Biochemist: The target is a phage head-tail adapter protein from Lachnospiraceae: MARKKQKSYSDGIAELYRKKDPESNVKSLDDLEYLGFLYYTEKSNRQQDVEFAQQLGTTLSLKIATPDDGNMDSSRNVVIGDTIYAIIYIDRSRAEQELYFYLEEVRKIE

The starting nanobody, numbered sequentially rather than by an antibody scheme, is: EVQLVESGGGLVQAGGSLRLSCVASGISSSLDAAAWYRQPPGNERDWVATIRGKYLFYADSVKGRFTVSRDNAKNTLYLQMNSLEPEDTATYYCWDLRRPIWGQGTLVTVSS

The two are predicted to dock like this:
Amino acid sequence: MARKKQKSYSDGIAELYRKKDPESNVKSLDDLEYLGFLYYTEKSNRQQDVEFAQQLGTTLSLKIATPDDGNMDSSRNVVIGDTIYAIIYIDRSRAEQELYFYLEEVRKIE
Amino acid sequence: EVQLVESGGGLVQAGGSLRLSCVASGISSSLDAAAWYRQPPGNERDWVATIRGKYLFYADSVKGRFTVSRDNAKNTLYLQMNSLEPEDTATYYCWDLRRPIWGQGTLVTVSS
């Protein structure tokens, strides 16, 4: 029997939020509605990831992997620690059963 | 090294109340961004409540019955659980949202 390869999402919890008003800028958690969370692990940014974000007119601040929960709604915000992120892109790896979130920092929670 | 220690669990009859505590120890430890989770016997860990400063979030299953709060002077996170039901039976864990640290958990058993 081949040795089982285990996924680990031990870097913390990524909280998911949606905007209360889709047309407004996110200034604080007051602008957001809590949806839930995912366990995550941070991934290294590859050069092609950085170039992809630049092509979209954004800056890649953080890349994370989570278990694939089927939700690919990039209009949400992600909060990790004290930082609110916008989602640049969500990439699905069906082979690894993971989602990769490409995140741009919006602001710190005060 | 930061450690989280939950306490206040026990056996309680349905309809009763318990207050759980989570104390963070260690250098630079703070629970101003923290959450409660629970793991029912034989089941996966479920989210219960989150506190981030003035912001409070609750799972639908506990809204109106559970209240999360924090005592800044004591660096202690609380979960007040009222109107307990047998379905609330679980080991309760606190979680520091800024660091990947689980506590050891405290068992709550709600008898019918």
């Amino acid at each position: 029997m081949a040795r089982k390869k285990q996924k680990s999402y031990s870097d913390g919890i990524a909280e998911l939020y949606r905007k209360k008003d889709p047309e407004s800028n996110v200034k604080s958690l007051d602008d957001l509605e809590y949806l839930g969370f995912l366990y995550y692990t941070e991934k290294s940014n590859r050069q092609q990831d950085v170039e992809f974000a630049q092509q979209l007119g954004t800056t890649l601040s953080l890349k994370i992997a989570t278990p694939d929960d089927g939700n690919m709604d990039s209009s949400r915000n992600v909060v990790i620690g004290d930082t609110i992120y916008a989602i640049i892109y969500i990439d699905r790896s069906r082979a690894e059963q993971e989602l990769y979130f490409y995140l741009e920092e919006v602001r710190k929670i005060e | 090294e930061v450690q989280l220690v939950e306490s206040g669990g026990g056996l309680v009859q349905a309809g009763g109340s318990l207050r759980l505590s989570c104390v963070a120890s260690g250098i630079s430890s703070s629970l101003d961004a923290a959450a409660w989770y629970r793991q029912p016997p034989g089941n996966e860990r479920d989210w219960v409540a989150t506190i981030r400063g003035k912001y409070l979030f609750y799972a639908d299953s506990v809204k109106g019955r559970f209240t999360v709060s924090r005592d800044n002077a004591k660096n202690t996170l609380y979960l007040q659980m009222n109107s307990l039901e047998p379905e609330d039976t679980a080991t309760y864990y606190c979680w520091d949202l800024r660091r990947p640290i689980w506590g050891q958990g405290t068992l709550v058993t709600v008898s019918s």

Which site are we discussing?

Structural biologist: Target strands carrying I13, E15, Y17, Y34 and F37, with a helix at L29 and loops around D82 and I109. The starting nanobody has no reliable pose. Every structure, gain and loss here is computed, not measured.

Biochemist: Should Y55R, F57L and R98Y go into affinity maturation?

Structural biologist: No, predicted binding weakens. These CDR2 and CDR3 substitutions leave the pose uncertain, so contacts cannot say why.

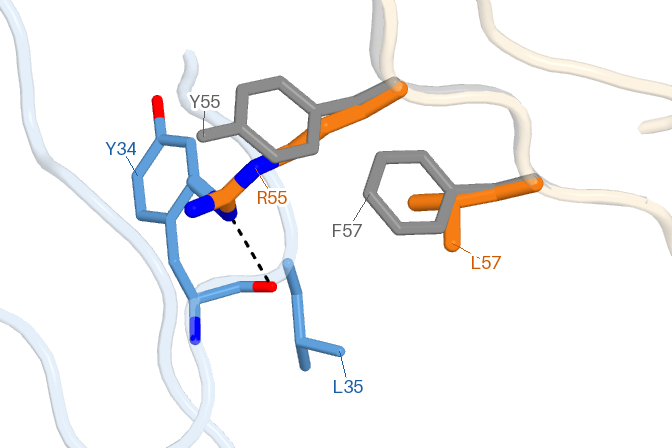
Y55R and F57L near target Y34 and L35, with the old binder laid onto the new pose (old side chains gray, new orange, target blue). The close-ups each come from a single predicted structure, whose polar contacts are dashed; the discussion ignores those that don't recur across predictions.

Biochemist: True or false: R52I, F57E and L97F make a weaker binder.

Structural biologist: True, as modelled. Again no dependable pose emerges, and we keep the starting sequence.

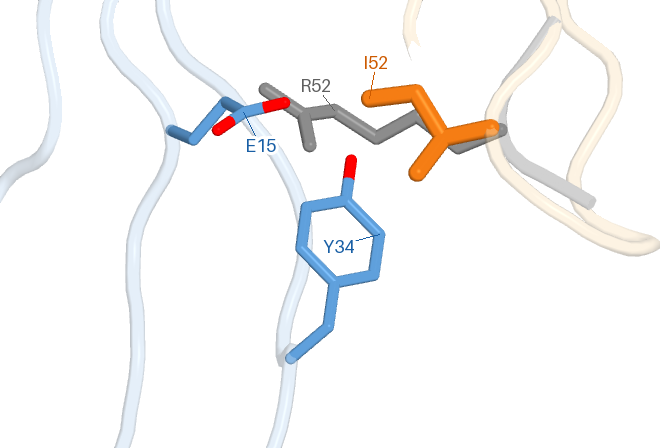
R52I near target E15 and Y34, with the old binder laid onto the new pose.

Biochemist: How would R52L, Y55N and P100G change the interaction?

Structural biologist: They are expected to weaken it. The placement remains too uncertain to interpret.

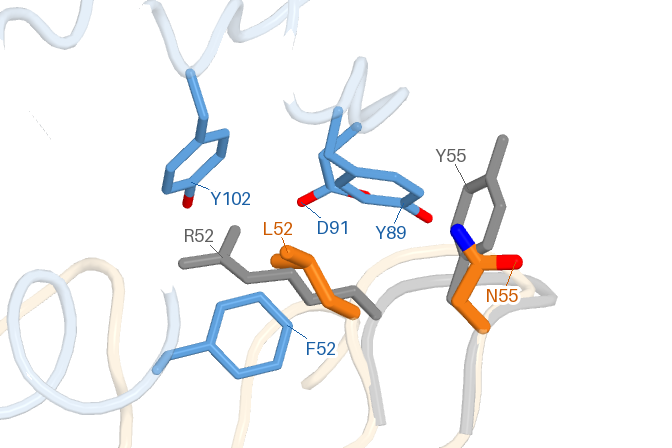
R52L and Y55N near target F52, Y89, D91 and Y102, with the old binder laid onto the new pose.

Biochemist: After G53R, L97I and R98L, does binding go down?

Structural biologist: No, predicted binding rises sharply, and this becomes the best design so far. A defined pose appears. In CDR2, R53 forms a salt bridge with target D82 and rests against I109 and E110. In CDR3, I97 packs against target I13 and E15, and L98 against G81. Charge pairing and nonpolar contact plausibly cooperate, but no substitution can be credited alone.

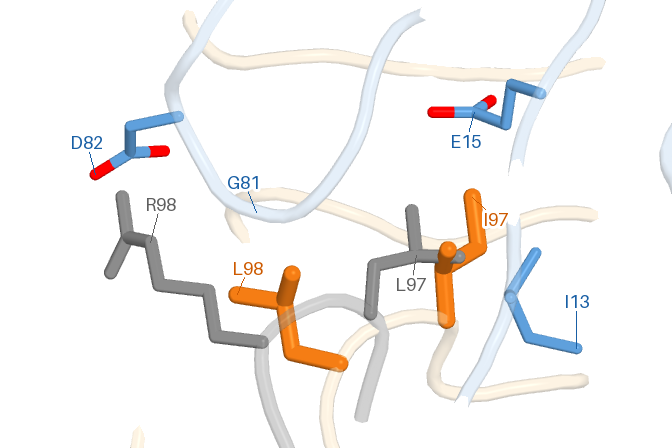
L97I and R98L with target I13, E15, G81 and D82.

Biochemist: Do T50I, Y55R and F57Y belong in affinity maturation?

Structural biologist: No, computed binding falls steeply, and the pose becomes unreliable. Before the change, binder T50 only grazes target E15 and Y34, but Y55 covers target S28, L29 and D30 and hydrogen-bonds to E110, while F57 lies against target Y17, L29 and Y34. Disturbing those rings may be the cost.

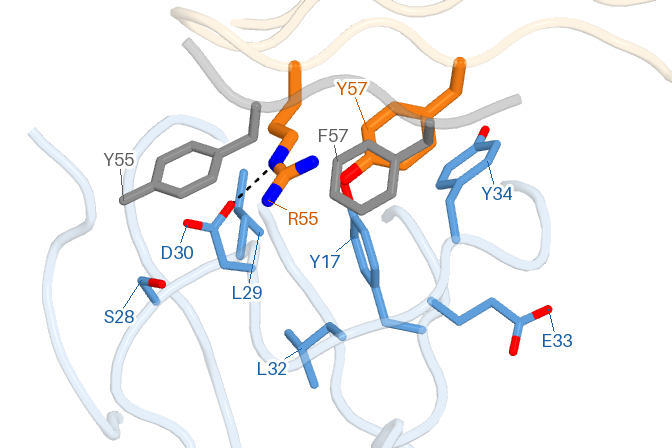
Y55R and F57Y with target Y17, S28, L29, D30 and Y34.

Biochemist: True or false: R52K, F57H and W95F weaken binding.

Structural biologist: True, greatly, in the prediction. Binder R52 bridges target E15 and D82, whereas lysine keeps E15 but loses D82, perhaps because it lacks arginine's broad guanidinium group. H57 adds hydrogen bonds to the target backbone at L29 and L32, and F95 still meets target I13 and F37. Elsewhere, binder W102 reaches target F37, while L98 leaves G81.

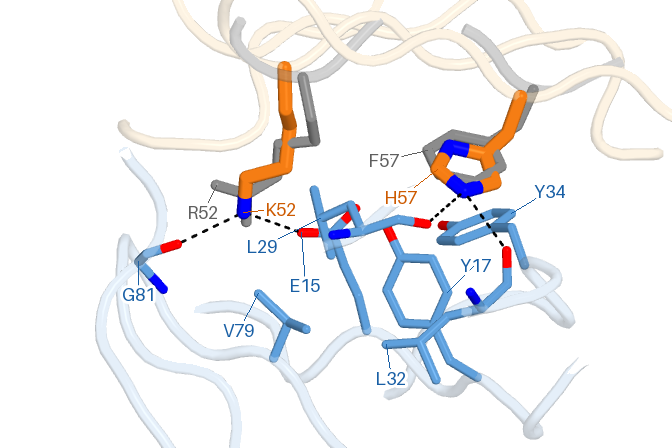
R52K and F57H with target E15, Y17, L29, L32 and G81.

Biochemist: What would T50I, R52H and Y55S do to the interaction?

Structural biologist: Weaken it severely, the model suggests, leaving no trustworthy pose. Histidine is shorter than arginine and mostly neutral, so it probably cannot replace the salt bridges, and serine has no ring to lay over target L29.

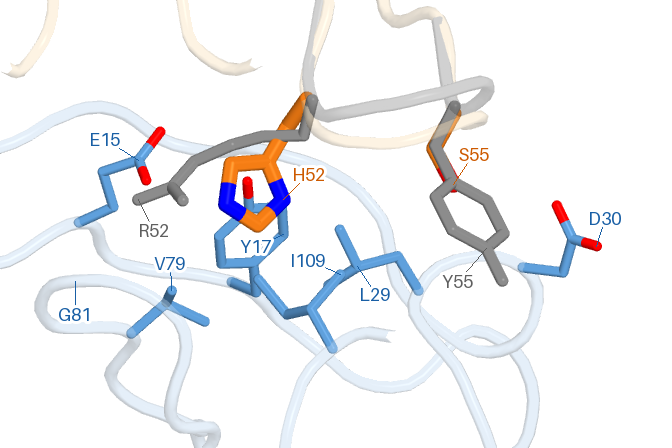
R52H and Y55S near target E15, L29, D30 and G81, with the variant laid onto the earlier design's pose.

Biochemist: Does binding drop after T50I and W95R?

Structural biologist: Yes, it is predicted to. I50 gains packing against target Y34, but R95 only brushes target I13 and F37, which tryptophan covers. A charge probably suits that nonpolar patch poorly. Binder I97 and P100 also leave I13, and framework Y37 loses its hydrogen bond to target Y34.

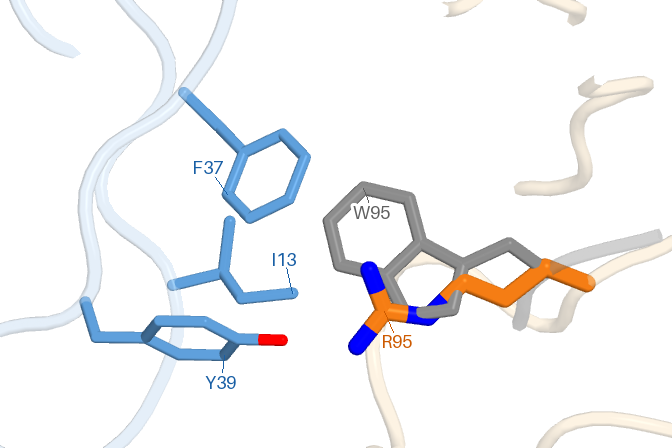
W95R with target I13, F37 and Y39.

Biochemist: Should Y55A and F57Y enter affinity maturation?

Structural biologist: No, they seem to undermine modelled binding badly, and the pose becomes uncertain. Alanine removes the ring covering target S28 to D30, while tyrosine adds a hydroxyl near target Y17 and Y34. Either could be responsible.

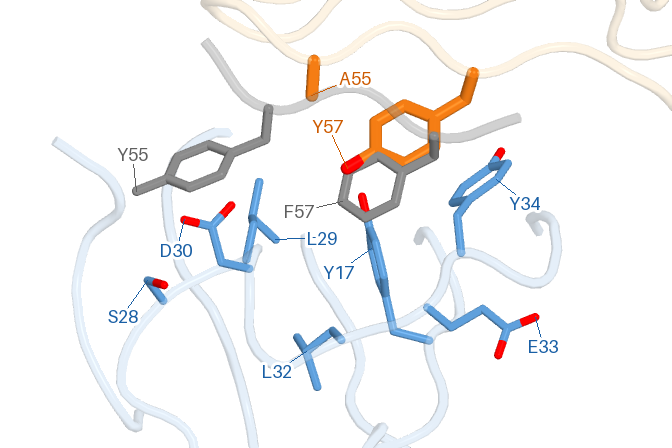
Y55A and F57Y with target Y17, S28, L29, D30 and Y34.

Biochemist: True or false: T50L and R53K give a weaker binder.

Structural biologist: False, it is predicted to be stronger and becomes the best design so far. L50 packs against target Y34, which threonine only skims. K53 keeps the salt bridge to target D82 and trades contact with E110 for a hydrogen bond to the I109 backbone. Binder W102 also reaches target F37. Better nonpolar coverage may help, though the substitutions' effects cannot be separated.

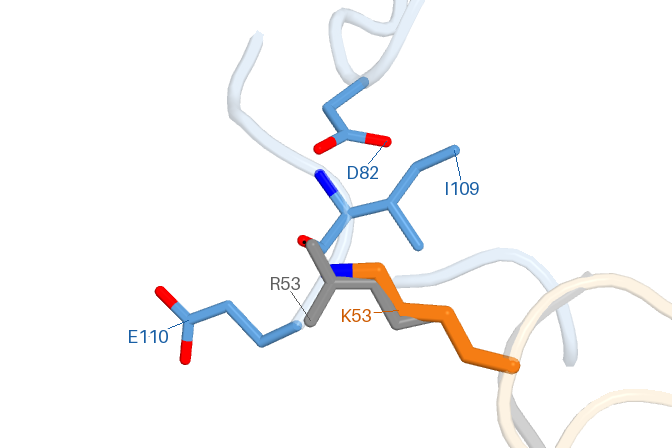
R53K with target D82, I109 and E110.

Biochemist: How would L50F, Y55L and F57Y affect the interaction?

Structural biologist: They would weaken it greatly, by the calculation, and no convincing pose remains. F50 may crowd target Y34, and leucine may not span target S28 to D30 and I109 as Y55 does.

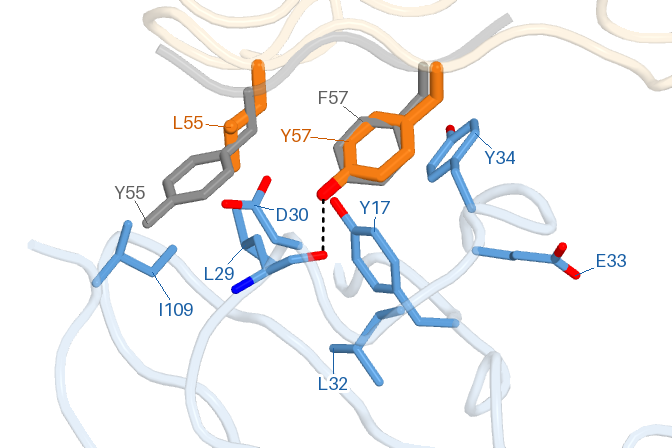
Y55L and F57Y with target Y17, L29, D30, Y34 and I109.

Biochemist: With F57Y and L98N, does binding go down?

Structural biologist: Yes, predicted binding drops a long way. Y57 swaps packing against target L29 for a hydrogen bond to its backbone, and polar N98 hardly reaches target G81, where leucine rests. Binder Y55 also leaves target S28, P100 leaves I13, and Y37 loses its bond to Y34. The added polarity seems a poor trade for packing.

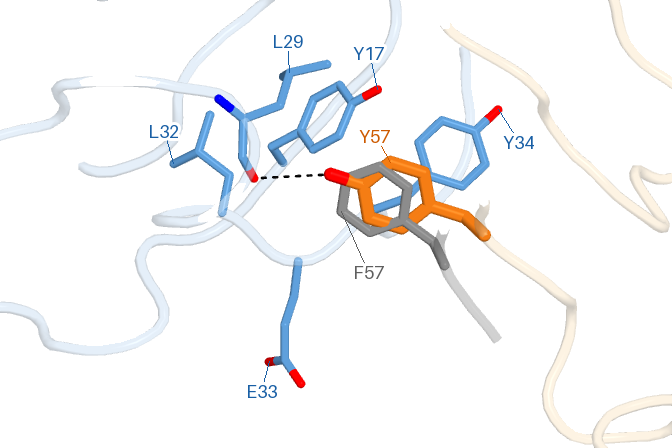
F57Y with target Y17, L29, L32, E33 and Y34.

Biochemist: Are K53Y and Y55I candidates for affinity maturation?

Structural biologist: No, expected binding is far weaker. Y53 still touches target I109 but loses the bond to its backbone and the D82 salt bridge. The smaller I55 keeps target L29 and D30 but misses S28 and I109, and binder W102 leaves target F37. Both charge and reach probably matter.

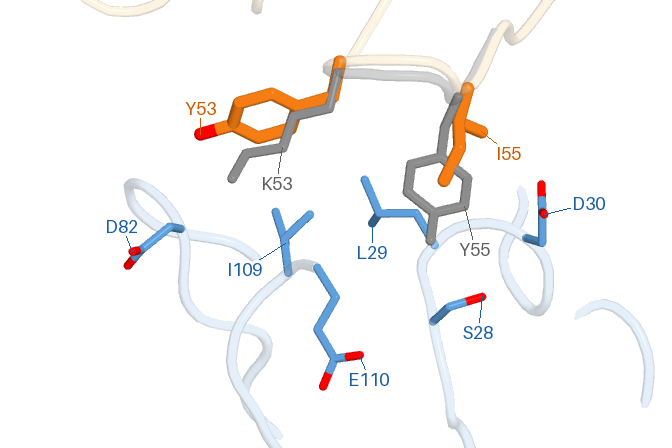
K53Y and Y55I with target S28, L29, D30, D82 and I109.

Biochemist: True or false: L50T and I97L weaken the binder.

Structural biologist: True, according to the model. T50 still contacts target Y34, and L97 keeps target I13 but loses E15. Binder Y37 loses its bond to target Y34, and W102 leaves target F37, so side-chain shape may influence how the neighboring framework sits.

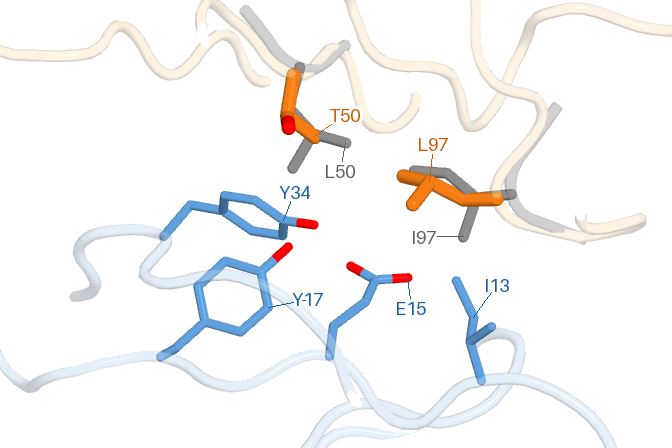
L50T and I97L with target I13, E15, Y17 and Y34.

Biochemist: How would Y55N and F57W alter the interaction?

Structural biologist: They are predicted to weaken it. N55 hydrogen-bonds to target D30 but gives up S28 and I109. W57 adds contact with target E33 and a bond to the L32 backbone. Meanwhile binder K53 touches target E110 but loses its salt bridge to D82.

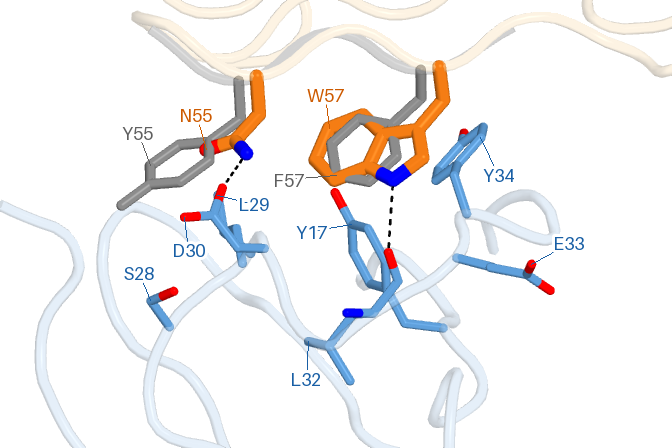
Y55N and F57W with target Y17, S28, L29, D30, L32 and E33.

Biochemist: Does binding fall with F57W alone?

Structural biologist: Yes, computed binding falls. Tryptophan makes the same extra contacts, yet binder K53 again parts from target D82, and Y55 leaves target I109. The larger ring apparently shifts CDR2, so a local gain costs contacts elsewhere.

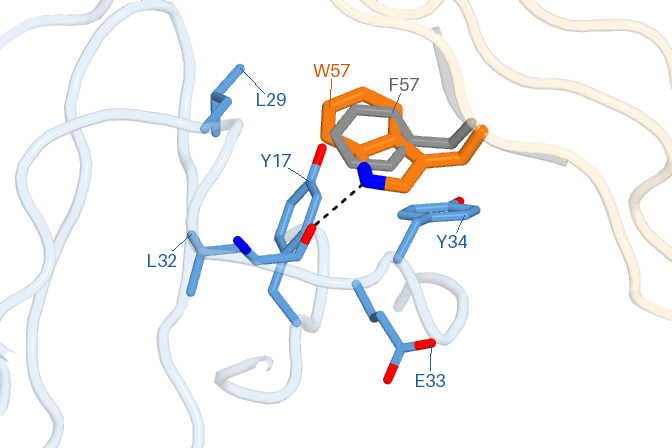
F57W with target Y17, L29, L32, E33 and Y34.

Biochemist: Should P100I go into affinity maturation?

Structural biologist: Yes, it seems to boost predicted binding, and we keep it. At this CDR3 position proline contacts target I13, while isoleucine reaches G12 as well. Glycine has no side chain, which probably lets a branched hydrophobic group settle close to the strand.

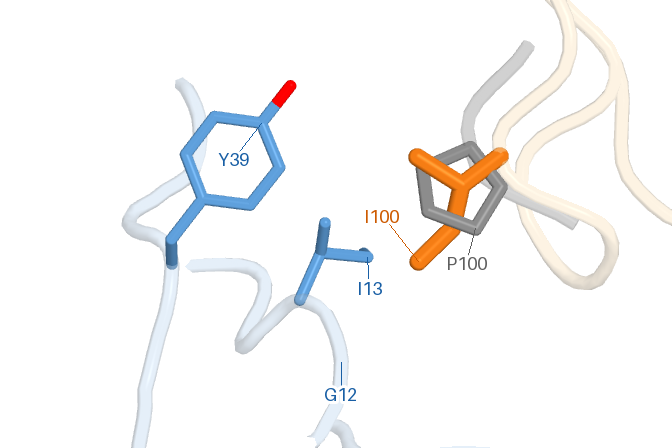
P100I with target G12, I13 and Y39.

Biochemist: Which design is best overall?

Structural biologist: The one carrying T50L, G53K, L97I, R98L and P100I, with a confidently modelled interface and far better predicted binding than the start: EVQLVESGGGLVQAGGSLRLSCVASGISSSLDAAAWYRQPPGNERDWVALIRKKYLFYADSVKGRFTVSRDNAKNTLYLQMNSLEPEDTATYYCWDILRIIWGQGTLVTVSS

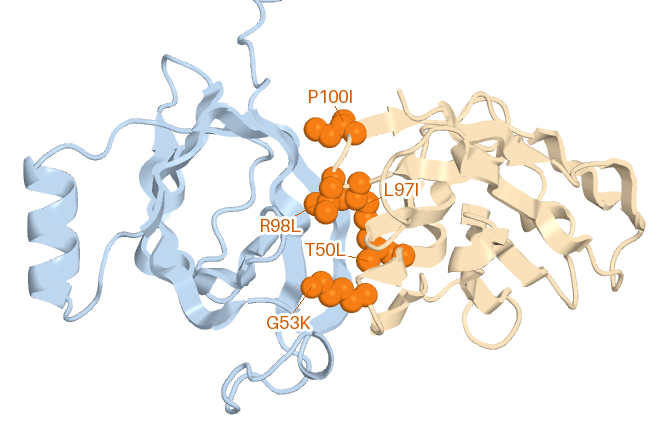
The final complex, with the target pale blue, the binder pale orange and side chains that differ from the start as orange spheres.

Biochemist: So what does this target want from a binder?

Structural biologist: The predictions favor positive charge facing target E15 and D82, from arginine at binder position 52 and lysine or arginine at 53. They favor binder Y55 over target S28 to D30 and I109, and F57 against target Y17, L29 and Y34. Target G12, I13 and F37 suit the hydrophobic cluster of binder W95, I97, I100 and W102. Binder L98 covers target G81, while binder L50, W47 and Y37 meet target Y34.

They disfavor a larger ring at binder 57. Although the evidence comes from combined substitutions, they also argue against replacing R52 or Y55, losing the charge at 53, or putting polar groups at 57, 95 or 98. A new hydrogen bond seems a poor bargain here when it costs packing or a salt bridge.